# Side-chain changes in a minibinder against a calponin-homology domain

A tryptophan stands out as the lone aromatic residue at this site, among aliphatic and charged side chains on helices and loops. The target is a calponin-homology (CH) domain-containing protein from Bilateria, possibly represented here by a single domain, and the binder is a 78-residue helical miniprotein. All structures and outcomes described here are computed predictions, and none is a laboratory measurement.

Target sequence: MTLGMIWTIILRFAIQDISVEETSAKEGLLLWCQRKTAPYRNVNVQNFHTSWKDGLALCALIHRHRPDLIDYAKLRKDDPIGNLNTAFEVAEKYLDIPKMLDAEDIVNTPKPDEKAIMTYVSCFYHAFAGAELTSTR

Starting binder sequence: SMFDVLFPDYSEEEKEERRELAARLMLEFFEKFKKEMGSSDKERQKRLRRRFKSFFKSHGFTLAQAVFYYGIFIRAAQ

Co-folded model of the target and the binder:
């Protein structure tokens, strides 16, 4: 019974995806990231690969919505591993976003996998867009 | 959804086949590593994440697709 229940849960998650046009989803998510990180002068999100390597874009995205979780003023651009791991730990502990990426892989890859980063960043969109709907509308 | 972003050129039939394969692989991975998944050891969790991604990639999934299914898998296994 436990194996059958776990199988049913896995199948339900795999089936519940809905269809959206790839270009629209990517452009919309990118615009959202740009809008949310606009106040952060050391962050310039232009893509879902190199713009995320120093970890500051992720930390800024979290700080923009939950300034209590990250001391952004103390972060430094020259510690990309530390910045990425800070974002990953905070997201797992406080936002219920599992760790999916490894900071070393992002830093050591000249052009990190765009769709992998999009996948992870989309979790933040879903976490934060829901909170905004409850606060202002 | 991210599924359609990750599988943009697949027919509905091909998407179904990839989804069914992913479900089977997640179950196989769970059966092999379920005791390690209960660990709070961060180094063990990092090794599990790497193993999961390698396992999916060895069956023809891209890194991004493996990352996507890993997120689903961890939430389902909790």
């Amino acid at each position: 019974m436990t194996l059958g229940m776990i199988w049913t849960i896995i199948l339900r998650f795999a089936i519940q995806d809905i269809s959206v046009e790839e270009t629209s989803a990517k452009e919309g998510l990118l615009l959202w990231c740009q809008r949310k990180t606009a106040p952060y002068r050391n962050v310039n999100v232009q893509n879902f690969h190199t713009s995320w390597k120093d970890g500051l874009a992720l930390c800024a995205l979290i700080h923009r919505h939950r300034p209590d979780l990250i001391d952004y003023a103390k972060l430094r651009k020259d510690d990309p591993i530390g910045n990425l791991n800070t974002a990953f730990e905070v997201a797992e502990k406080y936002l219920d976003i599992p760790k999916m990426l490894d900071a070393e892989d992002i830093v050591n890859t000249p052009k990190p996998d765009e769709k992998a980063i999009m996948t992870y960043v989309s979790c933040f969109y879903h976490a934060f867009a829901g909170a905004e709907l409850t606060s202002t509308r | 959804s991210m599924f359609d972003v990750l599988f943009p050129d697949y027919s509905e039939e091909e998407k179904e086949e990839r989804r069914e394969l992913a479900a089977r692989l997640m179950l196989e991975f769970f059966e092999k590593f379920k005791k390690e998944m209960g660990s709070s050891d961060k180094e063990r969790q990092k090794r599990l994440r790497r193993r999961f991604k390698s396992f999916f990639k060895s069956h023809g999934f891209t890194l991004a697709q493996a990352v996507f299914y890993y997120g689903i898998f961890i939430r389902a296994a909790q």

Mutations are always in the binder. Each variant is made from the best design so far and compared with it.

## Contacts along helices 1, 3 and 4

The first variant is K46D/F68Y. In helix 3, K46 forms a salt bridge with target E104, while F68 in helix 4 packs against target T119. The pair is predicted to stabilize the complex and is carried forward. In a shifted pose, D46 pairs with target K99, though it also lies near the like-charged D102, and Y68 touches both I18 and T119 of the target. Either mutation could account for the gain.

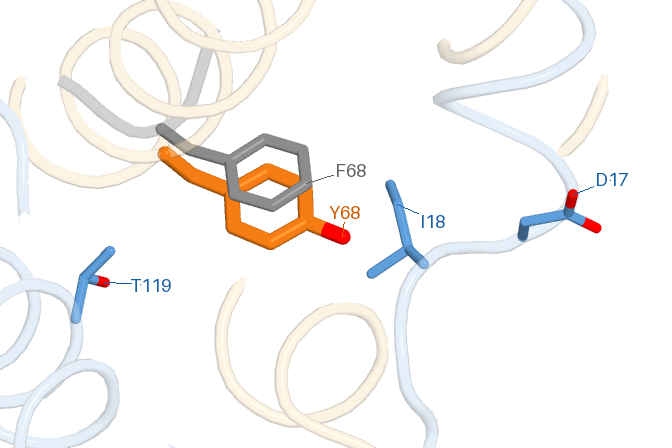
F68Y beside target D17, I18 and T119, with the old side chain in gray, the new one in orange and target residues in blue. Dashes in these pictures mark polar contacts in a single prediction; some don't hold up in repeat predictions, and the text doesn't count them.

V5I/S40D/L63Y/I74K follows. The backbone of V5 in helix 1 hydrogen-bonds to target K115, and loop residue S40 has no lasting contact. In helix 4, L63 rests on target D113 and I74 on target P98. The modelled interface improves, and all four mutations are kept. The pose shifts again: I5 adds packing on target E22 and M118, Y63 extends to target A116, and binder V67 moves from target T119 to A116. K74 stays on P98 and D40 remains unengaged. The larger side chains at 5 and 63 may fill the interface better, but neither is tested alone.

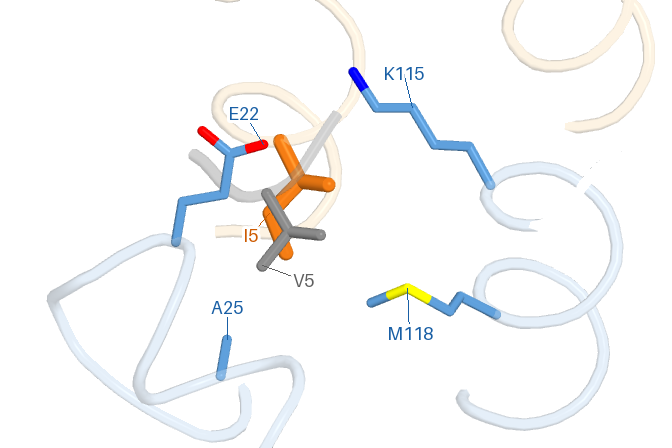
V5I with target E22, A25, K115 and M118.

## Helix 2 and the loops

A23K replaces a helix 2 alanine that now makes no stable contact with the target. The mutation is predicted to be harmless but no help, and it is not retained. The lysine also finds no partner, which probably explains the indifference.

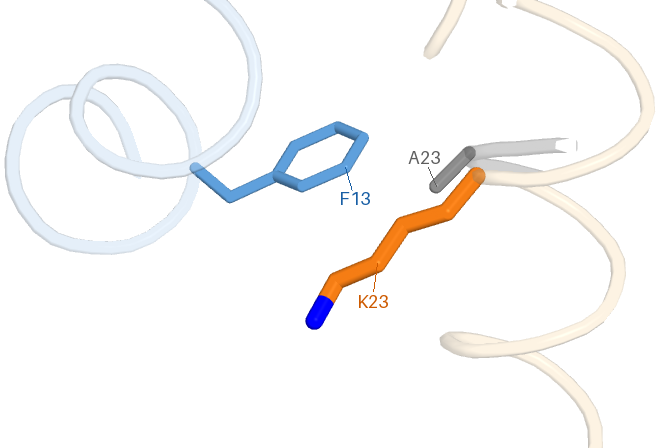
A23K near target F13.

P8, in the loop after helix 1, only grazes target E22 and K115. P8E is expected to enhance affinity and joins the best design so far. The glutamate forms a salt bridge with K115. Since this is the only mutation, the new charge pair is a likely cause, although removing proline may also relax the loop.

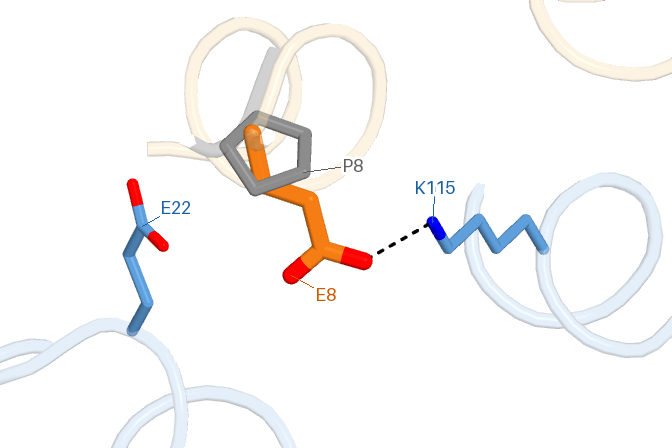
P8E with target E22 and K115.

## Basic residues of helices 2, 3 and 4

K42R alters a helix 3 lysine in marginal contact with target E89. Predicted stability is about the same, so lysine stays. The arginine lies near the like-charged target K99, while binder M2 gains packing on target S122; these small effects may offset each other.

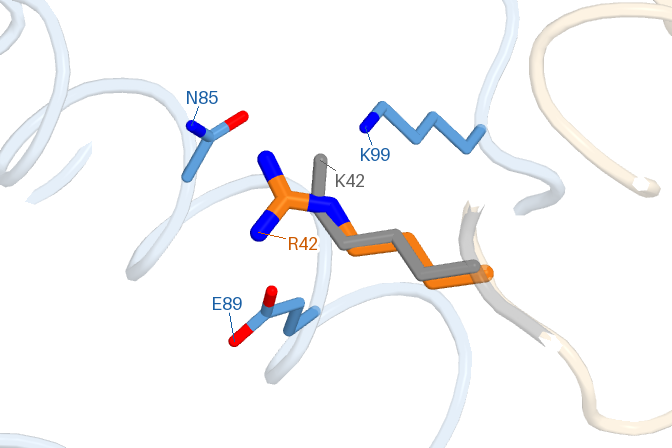
K42R with target N85, E89 and K99.

In helix 2, R19 lies against the target tryptophan, W7. With R19I the modelled interface neither improves nor deteriorates, and the mutation is set aside. Isoleucine packs on target I15 instead, binder M2 reaches target S122, and binder Q78 hydrogen-bonds to target D96. The W7 contact appears to be replaceable.

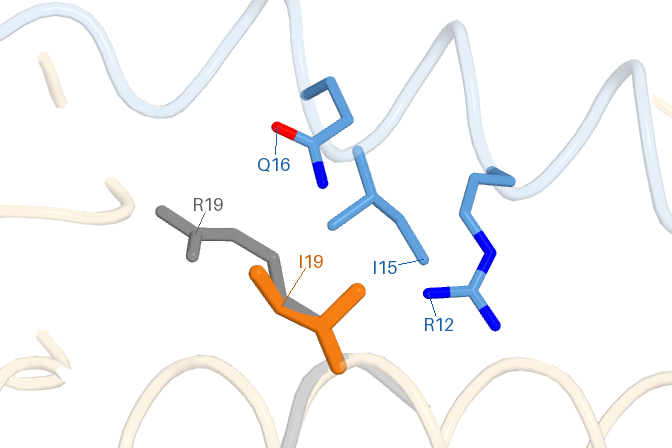
R19I with target R12, I15 and Q16, the old binder superimposed on the new pose.

R75 in helix 4 hydrogen-bonds to the backbone of target D96 and packs against P98. R75P is predicted to destabilize the complex severely and is dropped. The variant cannot be placed on the target with confidence. Proline lacks both arginine's hydrogen-bonding side chain and the backbone NH that a helix uses, so lost contacts and helix distortion are both plausible causes.

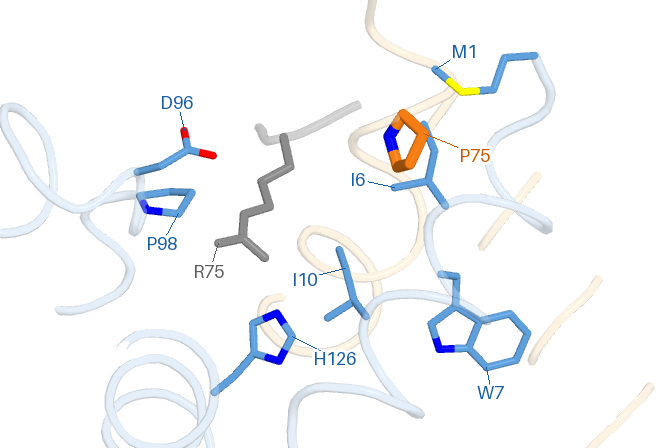
R75P laid onto the earlier pose, with target M1, I6, W7, I10, D96, P98 and H126.

## Helix 1 and the target's K99–D102 loop

M2Q/I5D changes two nonpolar residues of helix 1. M2 packs on target M118 and T119, and I5 combines packing on M118 with its backbone hydrogen bond to target K115. Affinity is expected to fall, and the pair is discarded. In the shifted pose, Q2 hydrogen-bonds to T119 and D5 keeps the backbone bond, but neither covers M118. Polar groups seem a poor substitute for that hydrophobic contact.

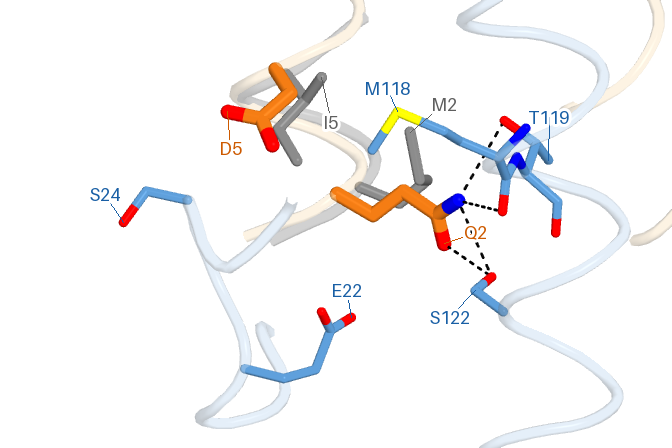
M2Q/I5D with target E22, S24, M118, T119 and S122, the old binder laid onto the new pose.

R49S/K53Q replaces two helix 3 residues that form salt bridges with target D102. R49 also packs on target M100 and the like-charged K99, and K53 hydrogen-bonds to the M100 backbone. The modelled interface deteriorates sharply, so both original residues stay. S49 has no persistent contact, and Q53 keeps only the backbone bond. Binder R50 also loses its packing on D102, and binder Y70 leaves M100. Removing both positive charges probably loosens the hold on this whole loop.

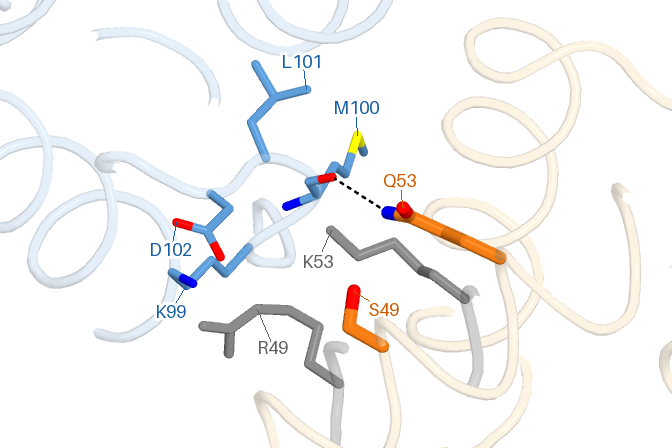
R49S/K53Q with target K99, M100, L101 and D102.

## The faces of helices 1 and 4

M2H/A76M changes the methionine on target M118 and T119, along with a helix 4 alanine that just brushes target I6. The combination is predicted to be harmful and is not kept. H2 preserves the packing and adds a hydrogen bond to T119, while M76 reaches target I9, I10 and F13. These added contacts do not explain the decline.

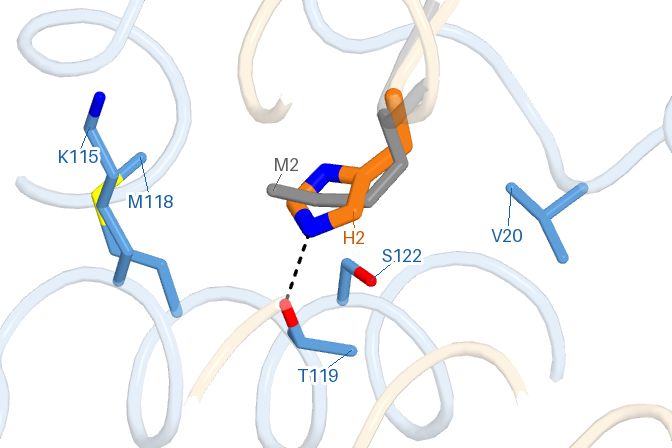
M2H with target V20, K115, M118, T119 and S122, the old binder overlaid on the new pose.

L6 in helix 1 packs against target K115. L6R is expected to reduce affinity, and leucine remains. The pose moves, with arginine hydrogen-bonding to target T119 instead. Leucine probably suits the aliphatic stem of the lysine better than a second positive charge does.

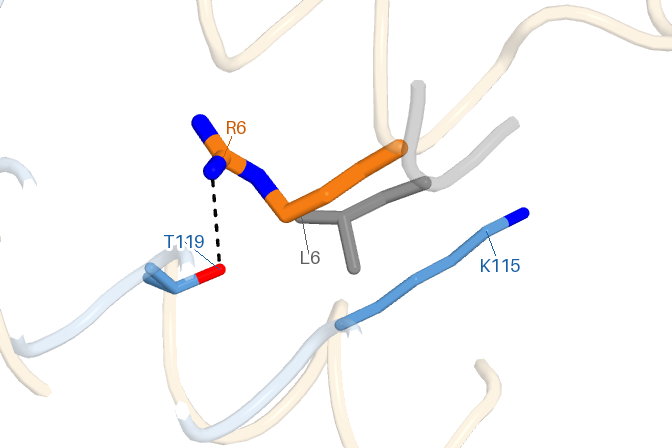
L6R with target K115 and T119.

V67 in helix 4 touches target M100, L101 and A116. V67T leaves predicted affinity essentially unchanged and is not adopted. Threonine keeps only the M100 contact, and binder K53 loses its salt bridge to target D102. Its valine-like shape may help, but the contacts do not show why these losses are tolerated.

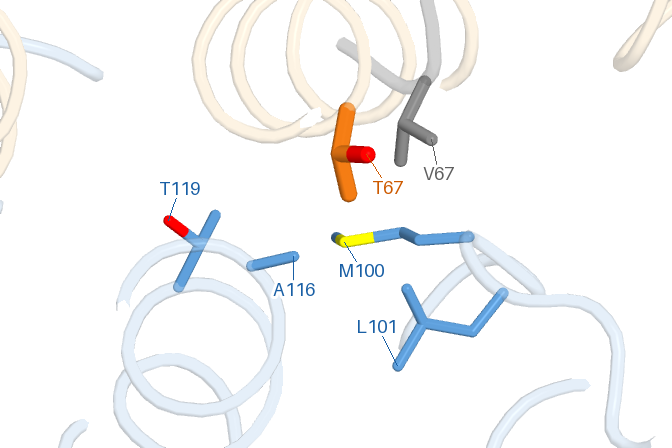
V67T with target M100, L101, A116 and T119.

A76I is a single change at the alanine that skims target I6. It is predicted to be neutral, so alanine stays. Isoleucine packs on target W7, I10 and L11, suggesting that extra hydrophobic contact on this target helix is not enough to help.

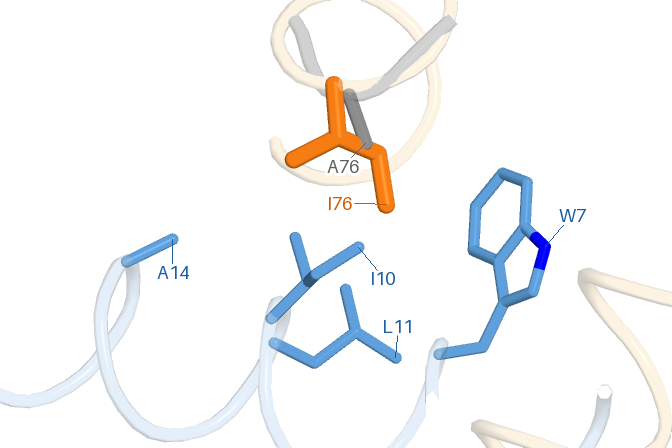
A76I with target W7, I10, L11 and A14, the old binder placed on the new pose.

In M2T/A64W, the methionine on target M118 and T119 is replaced together with a helix 4 alanine that sits against target K115 and A116. The variant is predicted to destabilize the complex strongly and is rejected. T2 leaves its patch and hydrogen-bonds to target S19. W64 adds contact with target D113, and binder A76 meets target F13, but the salt bridge from binder E8 to K115 disappears. The bulky indole may crowd K115, though the loss of methionine could matter as well.

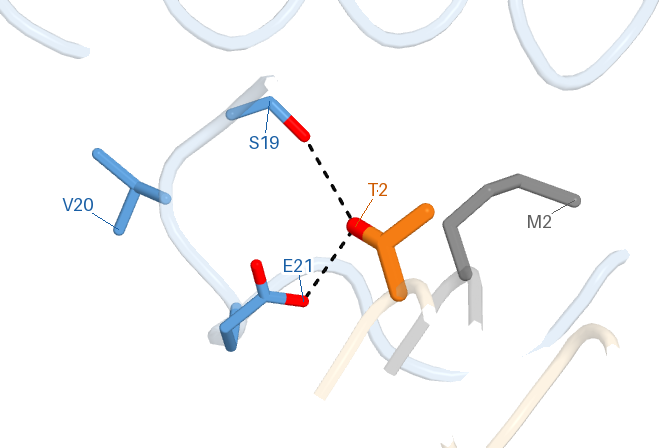
M2T with target S19, V20 and E21, the old binder superimposed on the new pose.

## Mutations across the interface

L6H/E8Q/Y70F/I72M involves both helix 1 and helix 4, plus the loop at position 8. L6 packs on target K115 and E8 pairs with its charge; Y70 rests on target M100, and I72 is in light contact with target I10. The set is predicted to be very harmful and is abandoned. No reliable pose emerges. Disrupting the support around K115 would fit the L6R and P8E results, but the four effects cannot be separated.

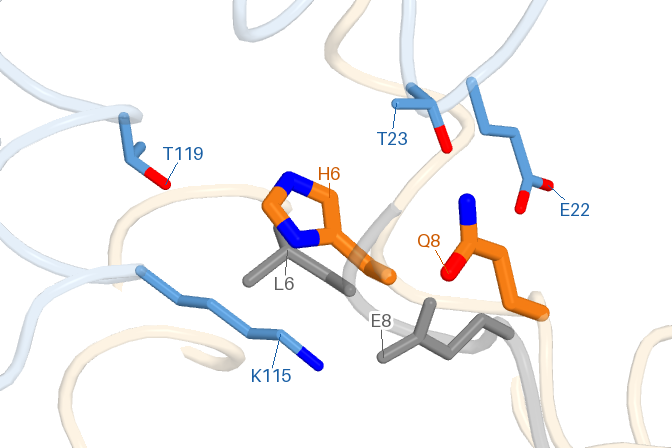
L6H/E8Q laid onto the earlier pose, with target E22, T23, K115 and T119.

S1F/R49N/Y63N/Y69V changes the terminal serine, which grazes target I15, and the arginine that engages target K99, M100 and D102. It also replaces Y63, on target D113 and A116, and Y69, which scarcely meets target W7. Affinity is expected to drop steeply, and none of the mutations is kept. In a shifted pose, F1 packs on target A25 and S122, N49 hydrogen-bonds to the K99 backbone, N63 bonds to D113, and V69 has no steady partner. Binder R50 and K53 also lose their contacts with D102. As with R49S/K53Q, release of this aspartate may contribute.

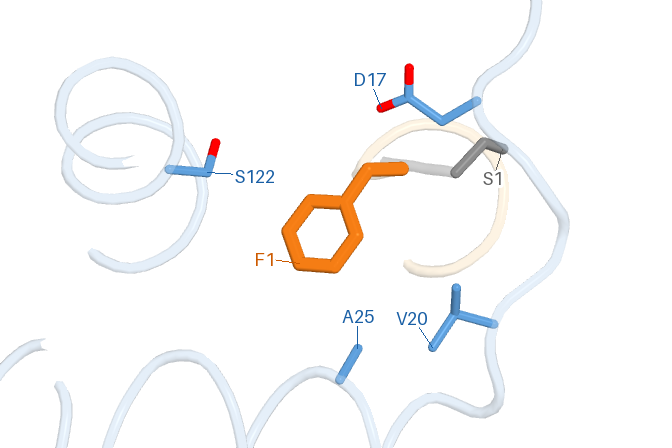
S1F with target D17, V20, A25 and S122, the old binder overlaid on the new pose.

## The resulting interface

The best design overall is the one reached with P8E, carrying V5I/P8E/S40D/K46D/L63Y/F68Y/I74K. Its modelled interface is confident and greatly improved over the start.

Final binder sequence: SMFDILFEDYSEEEKEERRELAARLMLEFFEKFKKEMGSDDKERQDRLRRRFKSFFKSHGFTYAQAVYYYGIFKRAAQ

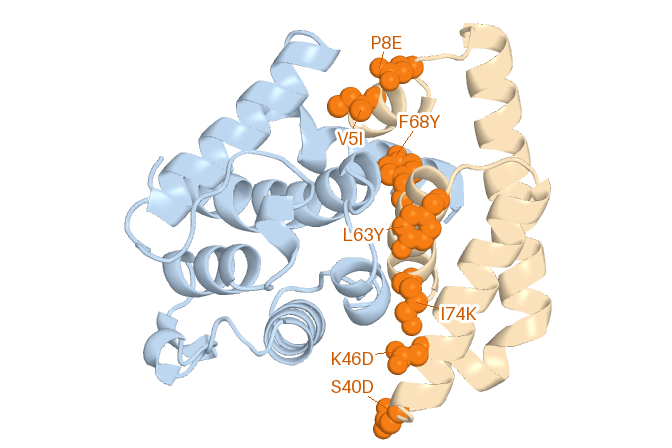
The final complex, with the target in pale blue, the binder in pale orange and side chains that differ from the start as orange spheres.

The predictions favor a binder that holds two regions of this target. On the helix bearing target K115, A116, M118 and T119, they favor an acidic residue at binder position 8 and leucine at 6, the preferences best supported by single mutations. Evidence from combined mutations points to nonpolar residues at 2 and 5, a small one at 64, and tyrosines at 63 and 68.

Along the target's D96–D102 loop, the predictions favor basic residues at binder positions 49 and 53 facing D102, aspartate at 46 facing K99, and arginine over proline at 75, although only the last is tested alone. Position 67 accepts valine or threonine, and the substitutions at 19, 23, 42 and 76 alone bring no predicted gain. The models argue against proline in helix 4, positive charge beside target K115, trading helix 1 packing for polar contacts, and stripping the basic residues from around target D102.